Researcher: How can a binder cover a patch of oily side chains while satisfying the charged and polar groups around it? That is the problem at this site on a bacterial pilus assembly protein.

The target is: MQKTIIDSGPLIALFDGSDKYHNKVLNFIKSYKGKLITSWPVITEVSHMLDFNLQVQIDFLKWCEMGGIEVYNITQDEISNIRIMMEKYIDIPMDLANGTLMYIANKEKIKNIVSIDSDFDIYITLKKQSLNNLLKKT

The starting design, an 88-residue minibinder, is: NDDDEDEELDEADAIEFLEIYVESYPLIYEFQRIYKKYKKIKKKGGPGPADEAEAARLLRELRRLRKKMQVFQRKLDALVARYKARHA

Backbone model:
Amino acid sequence: MQKTIIDSGPLIALFDGSDKYHNKVLNFIKSYKGKLITSWPVITEVSHMLDFNLQVQIDFLKWCEMGGIEVYNITQDEISNIRIMMEKYIDIPMDLANGTLMYIANKEKIKNIVSIDSDFDIYITLKKQSLNNLLKKT
Amino acid sequence: NDDDEDEELDEADAIEFLEIYVESYPLIYEFQRIYKKYKKIKKKGGPGPADEAEAARLLRELRRLRKKMQVFQRKLDALVARYKARHA
Repeated sequence: MQKTIIDSGPLIALFDGSDKYHNKVLNFIKSYKGKLITSWPVITEVSHMLDFNLQVQIDFLKWCEMGGIEVYNITQDEISNIRIMMEKYIDIPMDLANGTLMYIANKEKIKNIVSIDSDFDIYITLKKQSLNNLLKKT
Repeated sequence: NDDDEDEELDEADAIEFLEIYVESYPLIYEFQRIYKKYKKIKKKGGPGPADEAEAARLLRELRRLRKKMQVFQRKLDALVARYKARHA
């Protein structure tokens, strides 16, 4: 089964009907076959950005709850791996949410991402390749 | 086999959720728009009879929209419950 990490931008666009990327992301999700994987820092960022409406925030969480995305669990002993990566990219920069996604990509050997953020063009995996952004190619 | 069938049903249900959510979004938006108008009137110092009548009209509209939104919410909740039953 194909696995792809997903950033906060597409998730915000999916649940904010006024977002300029709303239809692009919705069409991508409808056609995608496989698992979409994210982290709790991404979930928190999405919920914060959807704070214009509590029902929107709740419906997002319901969709997560029924497997619309898989929330990858990161333990305390994995924090150092993320911190070291954020230090590597201090000048770009890399925030915590992006750091968790790059960590998951490295650990799970995932090559694909769905993101609106061009900084993912800069970040490289342990295999010395940038993630393949499936949203740019649609 | 059962695992492959469950994954296909999960994917279909997740897409159906989004379709129902998108259909409901204009109601969510309109509810919030009317709610903001209602709250503005309720925040006035010393509202008069015209303001009280408008607040009552807005409250009736909020109740009507809530009933319509509840239809969509029951559909979304049914999809969540179906997923949970499948994975119990």

Modeller: The binder meets the site with two helices. Every structure and every effect on binding here is a computed prediction, not a measurement.

Researcher: Trial 1 makes A14M and L18F in the binder's first helix. A14 has a backbone hydrogen bond to target W63, and L18 nestles among target L14, F15, L26, I29 and W63. What would you anticipate for binding?

Modeller: A large predicted decline. M14 lies against target M66, G67 and G68 without that hydrogen bond, F18 keeps the leucine's neighbours, and binder E19 loses its salt bridge to target K30. Added bulk at either position may shift the helix.

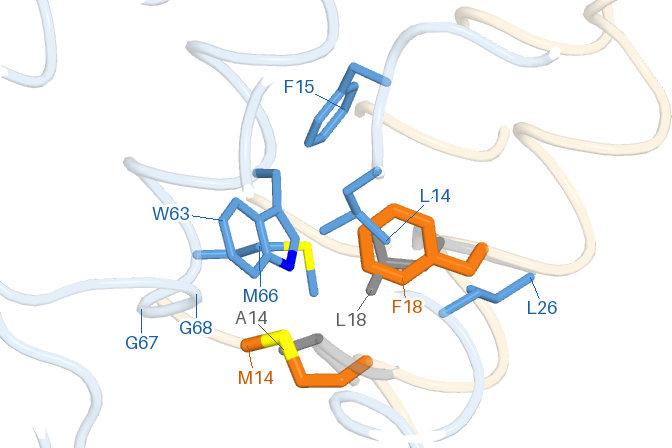
L18F and A14M near target L14, F15, W63 and M66, with old side chains gray, new ones orange and target residues blue. Each close-up shows one of several predicted models, with close polar atoms joined by dashes; some don't hold up in repeat predictions, and the text doesn't count them.

Researcher: Trial 2 pairs E7L with Y25F in the first helix. E7 touches target M1; Y25 rests on target D16 and G17, hydrogen bonding to D16. Favourable or unfavourable?

Modeller: Unfavourable, as modelled. Both keep their neighbours, but F25 lacks the hydroxyl for that bond. This may be the cost, though E7L could contribute.

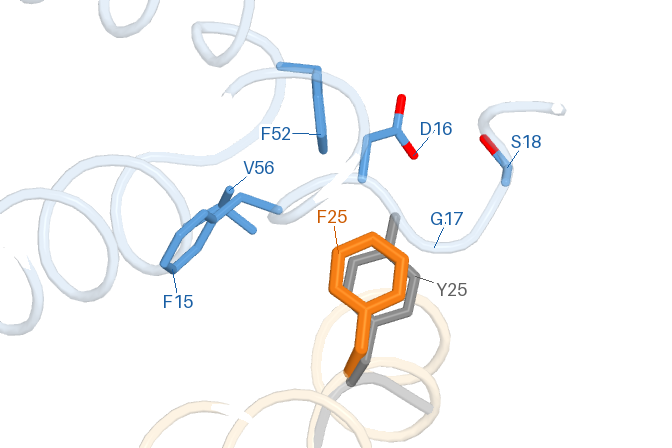
Y25F beside target D16 and G17.

Researcher: Trial 3 is Y83M, in the second helix, where the tyrosine covers target M66 and G67. What is the expected outcome?

Modeller: Probably diminished binding. Methionine reaches only M66, suggesting that the broad ring covers this surface better.

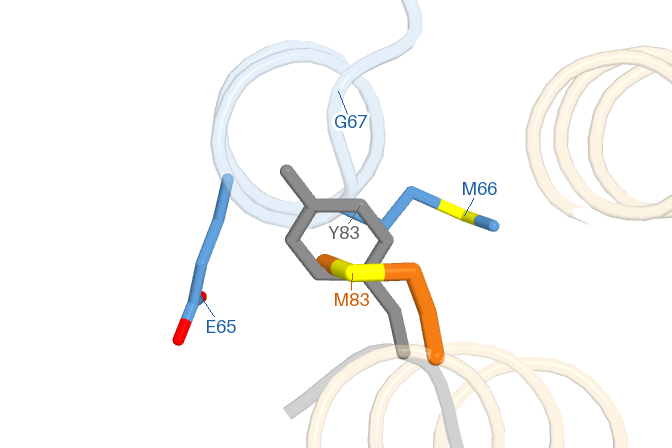
Y83M with target E65, M66 and G67.

Researcher: Trial 4 tries A53I, at a second-helix position with no lasting target contact. What would you anticipate?

Modeller: Essentially no predicted change. Isoleucine doesn't engage the target either, and the starting design remains the best design so far.

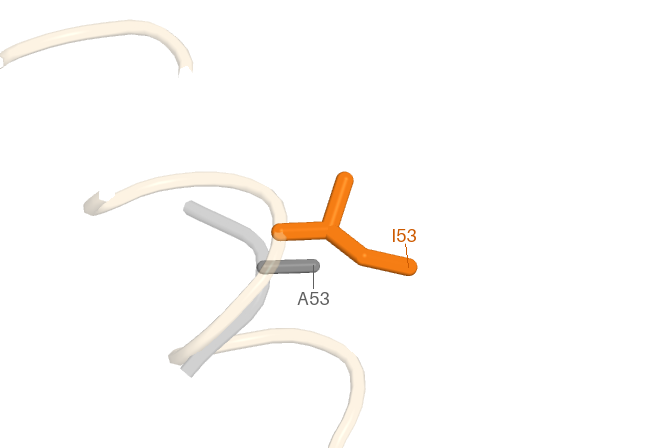
A53I, with no target residue near enough to draw.

Researcher: Trial 5 combines Y25W and F31Q in the first helix. Y25 bonds to target D16 and touches G17, while F31 has no regular partner. Favourable or unfavourable?

Modeller: Favourable in the prediction, so both mutations carry forward. W25 gives up the hydrogen bond but extends to target F52, and Q31 hydrogen bonds to target N53. The wider ring, the new bond or both could be responsible.

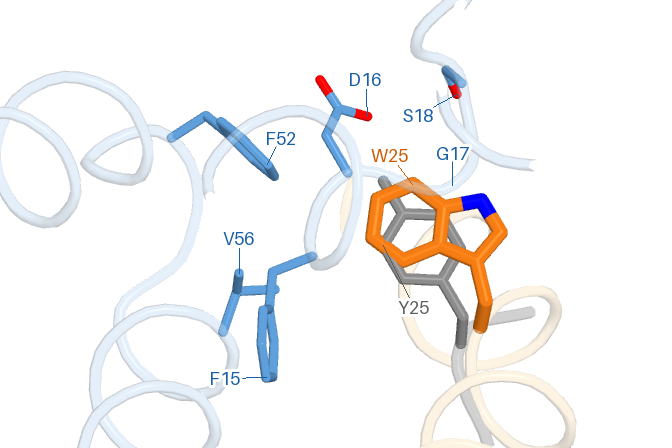
Y25W with target D16, G17 and F52.

Researcher: Trial 6 adds F17D and V80D, one on each helix. F17 sits among target F15, D59, K62, W63 and M66; V80 meets target K62, E65 and M66. What is expected?

Modeller: Probably greatly diminished binding. D17 retains only W63 and M66, and D80 sits near the similarly negative E65. Lost nonpolar contact and charge repulsion are both plausible causes.

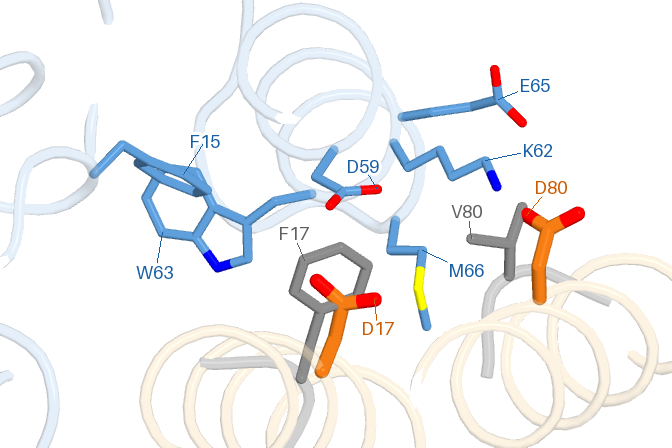
F17D and V80D with target D59, K62, W63, E65 and M66.

Researcher: Trial 7 makes A14E and L18N, changing the alanine bonded to target W63 and the leucine in the oily patch. What would you anticipate?

Modeller: A steep predicted decline. The binder can't be placed reliably, so its new contacts are unknown. The cost of burying polar groups on a greasy surface may be why.

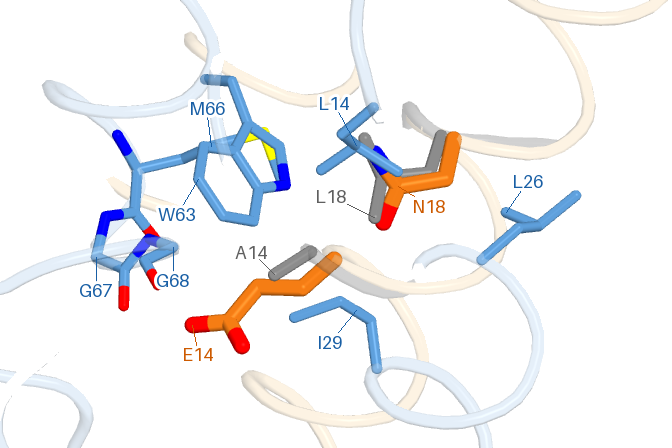
L18N and A14E with target L14, L26, I29 and W63.

Researcher: Trial 8 is Y35I, at a first-helix position that doesn't consistently touch the target. Favourable or unfavourable?

Modeller: Neither; it looks neutral in the prediction, presumably because isoleucine finds no partner either.

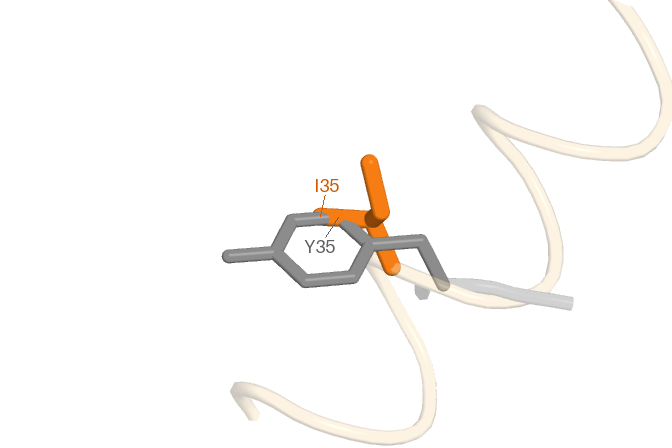
Y35I, with no target residue close enough to show.

Researcher: Trial 9 is A14T alone, at the backbone bond to target W63. What is the expected outcome?

Modeller: Probably unchanged binding. Threonine keeps the bond and touches target M66 and G68, while binder Y83 loses target G67. These shifts may cancel, and A14 stays.

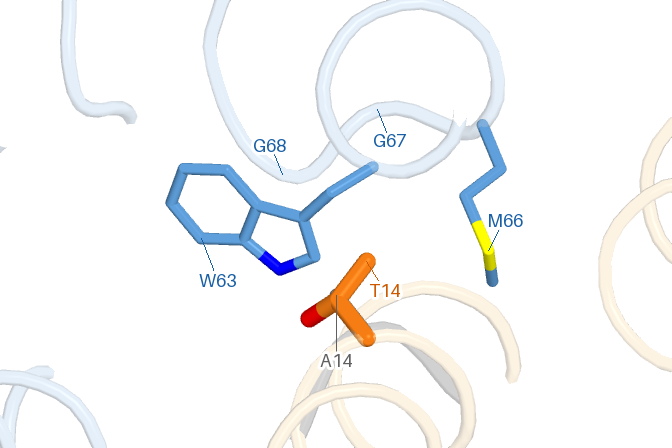
A14T with target W63, M66, G67 and G68.

Researcher: Trial 10 couples A14Y, at that same bond, with W25Y, replacing the ring against target D16, G17 and F52. What would you anticipate?

Modeller: A predicted decline. Y14 keeps its backbone bond and spreads over target W63 and M66 through G68. Y25 hydrogen bonds to D16 and the G17 backbone but loses F52. That loss or the bulk at position 14 could be responsible.

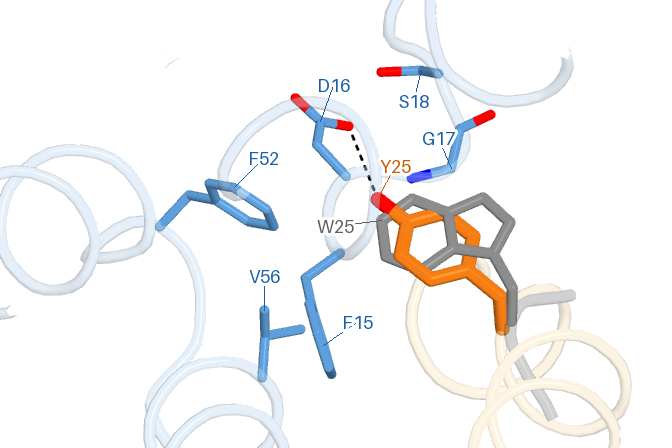
W25Y beside target D16, G17 and F52.

Researcher: Trial 11 makes E16R in the first helix and H87N in the second. Neither original residue holds a target contact. Favourable or unfavourable?

Modeller: Neither, as computed. The replacements also stay unengaged, and binder E7 leaves target M1 at no apparent cost.

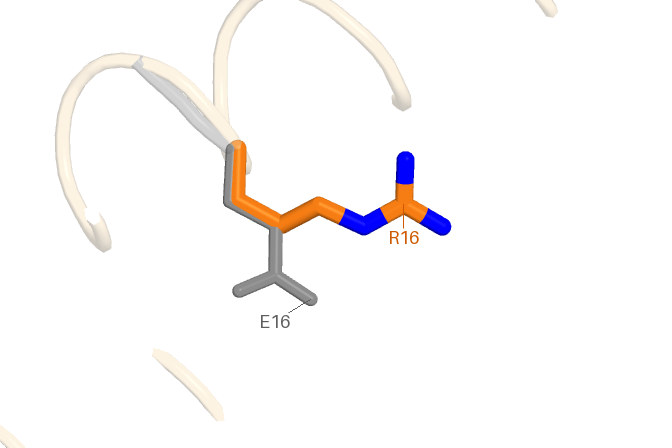
E16R, with no target residue in drawing range.

Researcher: Trial 12 is Q32T, in the first helix, where glutamine currently leans on target F52 and N53. What is expected?

Modeller: Probably improved binding, and T32 joins W25 and Q31 in the best design so far. Threonine hydrogen bonds to N53, and its shorter, less flexible side chain may cost less to hold in place.

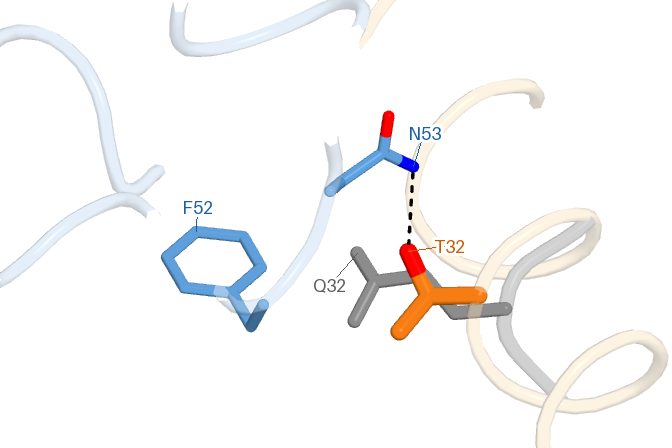
Q32T with target F52 and N53.

Researcher: Trial 13 tries A14T on this new background, where A14 still bonds to target W63. What would you anticipate?

Modeller: Essentially no change in predicted binding. The bond persists, and the added contacts with target M66 and G68 seem to offer little.

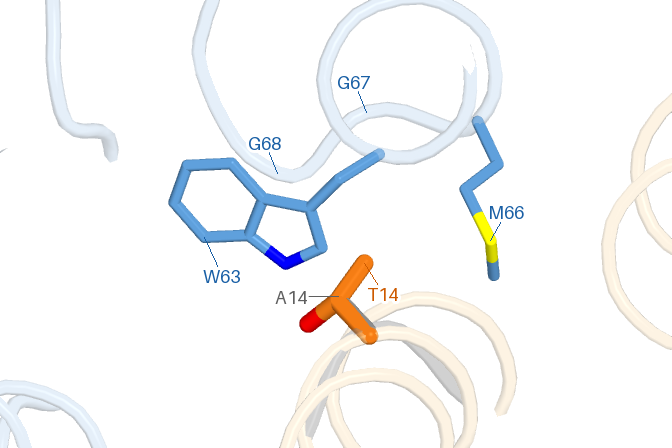
A14T near target W63, M66 and G68.

Researcher: Trial 14 pairs F17W with T32I. F17 lies amid target F15, D59, K62, W63 and M66, and T32 bonds to target N53. Favourable or unfavourable?

Modeller: Unfavourable, by prediction. W17 keeps the same neighbours and I32 touches target F52 and N53, but binder positions 31 and 32 both lose their bonds to N53. That, or crowding by tryptophan, may explain it.

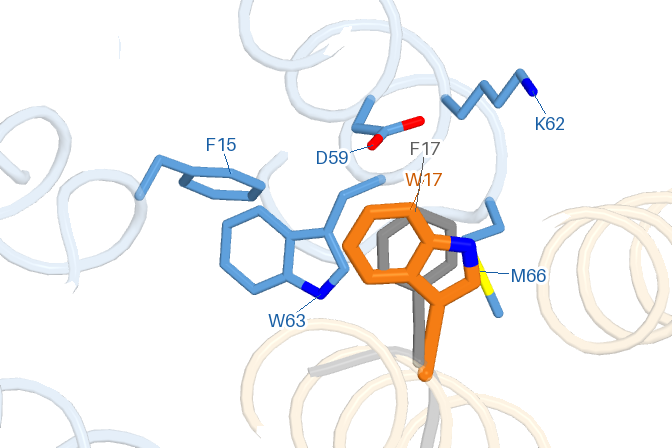
F17W among target F15, D59, K62, W63 and M66.

Researcher: Trial 15, R60E, reverses a second-helix charge that has no settled target partner. What is expected?

Modeller: Probably unchanged binding. Glutamate has no partner either, so charge here seems to matter little.

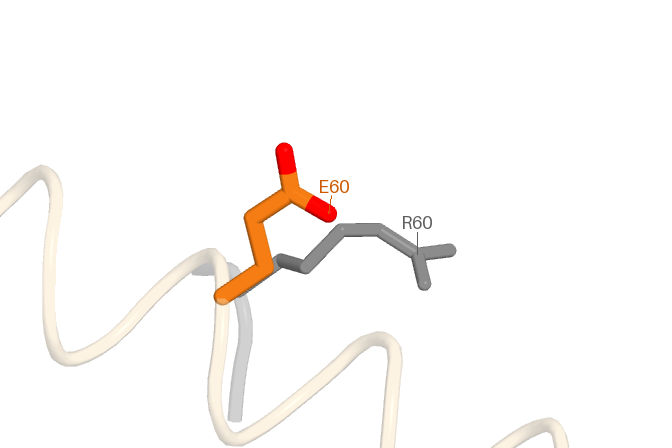
R60E, with no target residue near enough to show.

Researcher: Trial 16 makes F17M and L18I. Both original residues touch target F15 and W63, and L18 also reaches target L14, L26 and I29. What would you anticipate?

Modeller: A decline in modelled binding. M17 loses F15, and I18 loses L26 and I29. Both remain hydrophobic, so shape probably matters too, though their effects can't be separated.

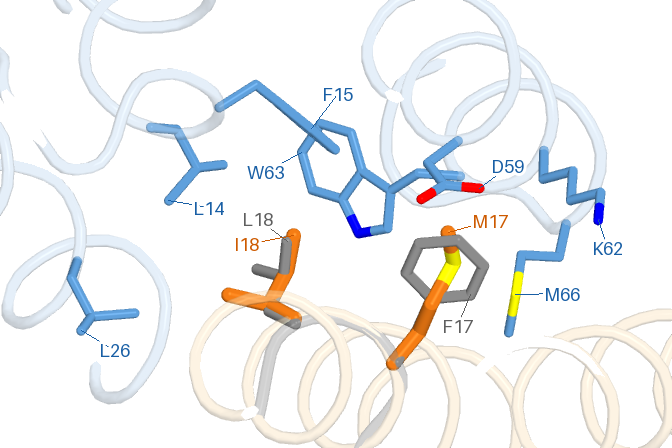
F17M and L18I with target L14, F15, L26 and W63.

Researcher: Trial 17 combines A14T, at the bond to target W63, with K84H, replacing a second-helix lysine salt-bridged to target E65. Favourable or unfavourable?

Modeller: Neither; the prediction is neutral. T14 keeps its bond and touches target M66 through G68. H84 hydrogen bonds to E65, perhaps making up for the salt bridge.

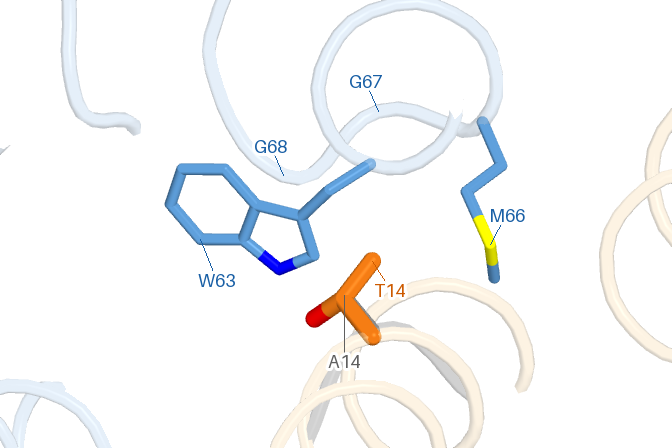
A14T beside target W63, M66, G67 and G68.

Researcher: Trial 18 makes E8A and K84H. E8, in the first helix, has no persistent target contact, while K84 pairs with target E65. What is expected?

Modeller: Probably unchanged binding. A8 stays unengaged and H84 again bonds to E65. Binder V80 slips off E65, apparently harmlessly.

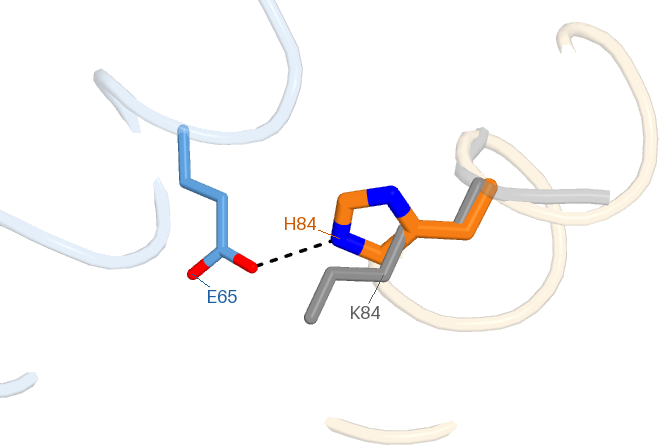
K84H with target E65.

Researcher: Trial 19 is K84H alone, at that salt bridge. What would you anticipate?

Modeller: Essentially no predicted change. Histidine touches and hydrogen bonds to target E65, suggesting that either kind of polar partner serves. K84 stays.

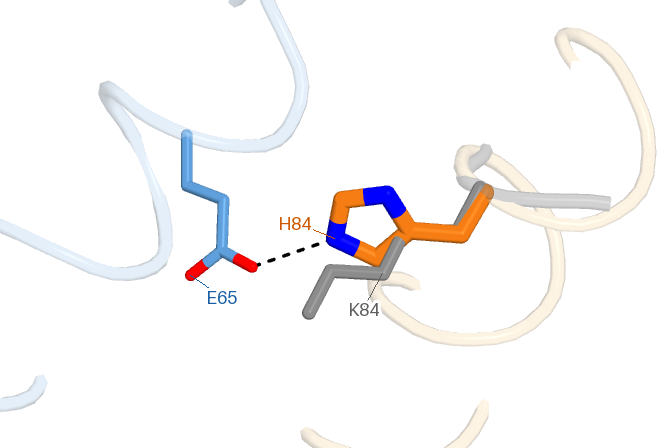
K84H next to target E65.

Researcher: Which design is best overall?

Modeller: The one carrying Y25W, F31Q and Q32T. It is predicted to bind better than the start, with a confidently modelled interface.

Its sequence is: NDDDEDEELDEADAIEFLEIYVESWPLIYEQTRIYKKYKKIKKKGGPGPADEAEAARLLRELRRLRKKMQVFQRKLDALVARYKARHA

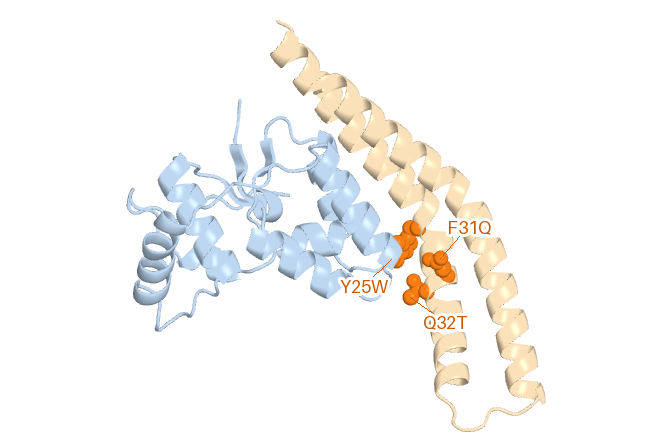
The final complex, with the target pale blue, the binder pale orange and side chains that differ from the start as orange spheres.

Researcher: What does this target want from a binder?

Modeller: The predictions favour a well-fitted hydrophobic centre, with binder F17 and L18 against the target patch around F15 and W63, and binder V80 and an aromatic Y83 over target M66. Binder position 14 suits something small, alanine or threonine. Further along, they favour W25 reaching target F52 together with Q31, and a short polar T32, with the latter two bonding to target N53.

Around that centre, the best design pairs binder E19 with target K30, binder D77 with target K62, and binder Q73 with target Q55, D59 and K62, though none of these is mutated here. Lysine or histidine at binder position 84 suits target E65.

The predictions argue against polar or charged residues in the centre, an acid beside target E65, and bulky or reshaped side chains at binder positions 14, 17 and 18, although that evidence comes from paired mutations. Mutations that stay out of contact with the target bring no predicted gain.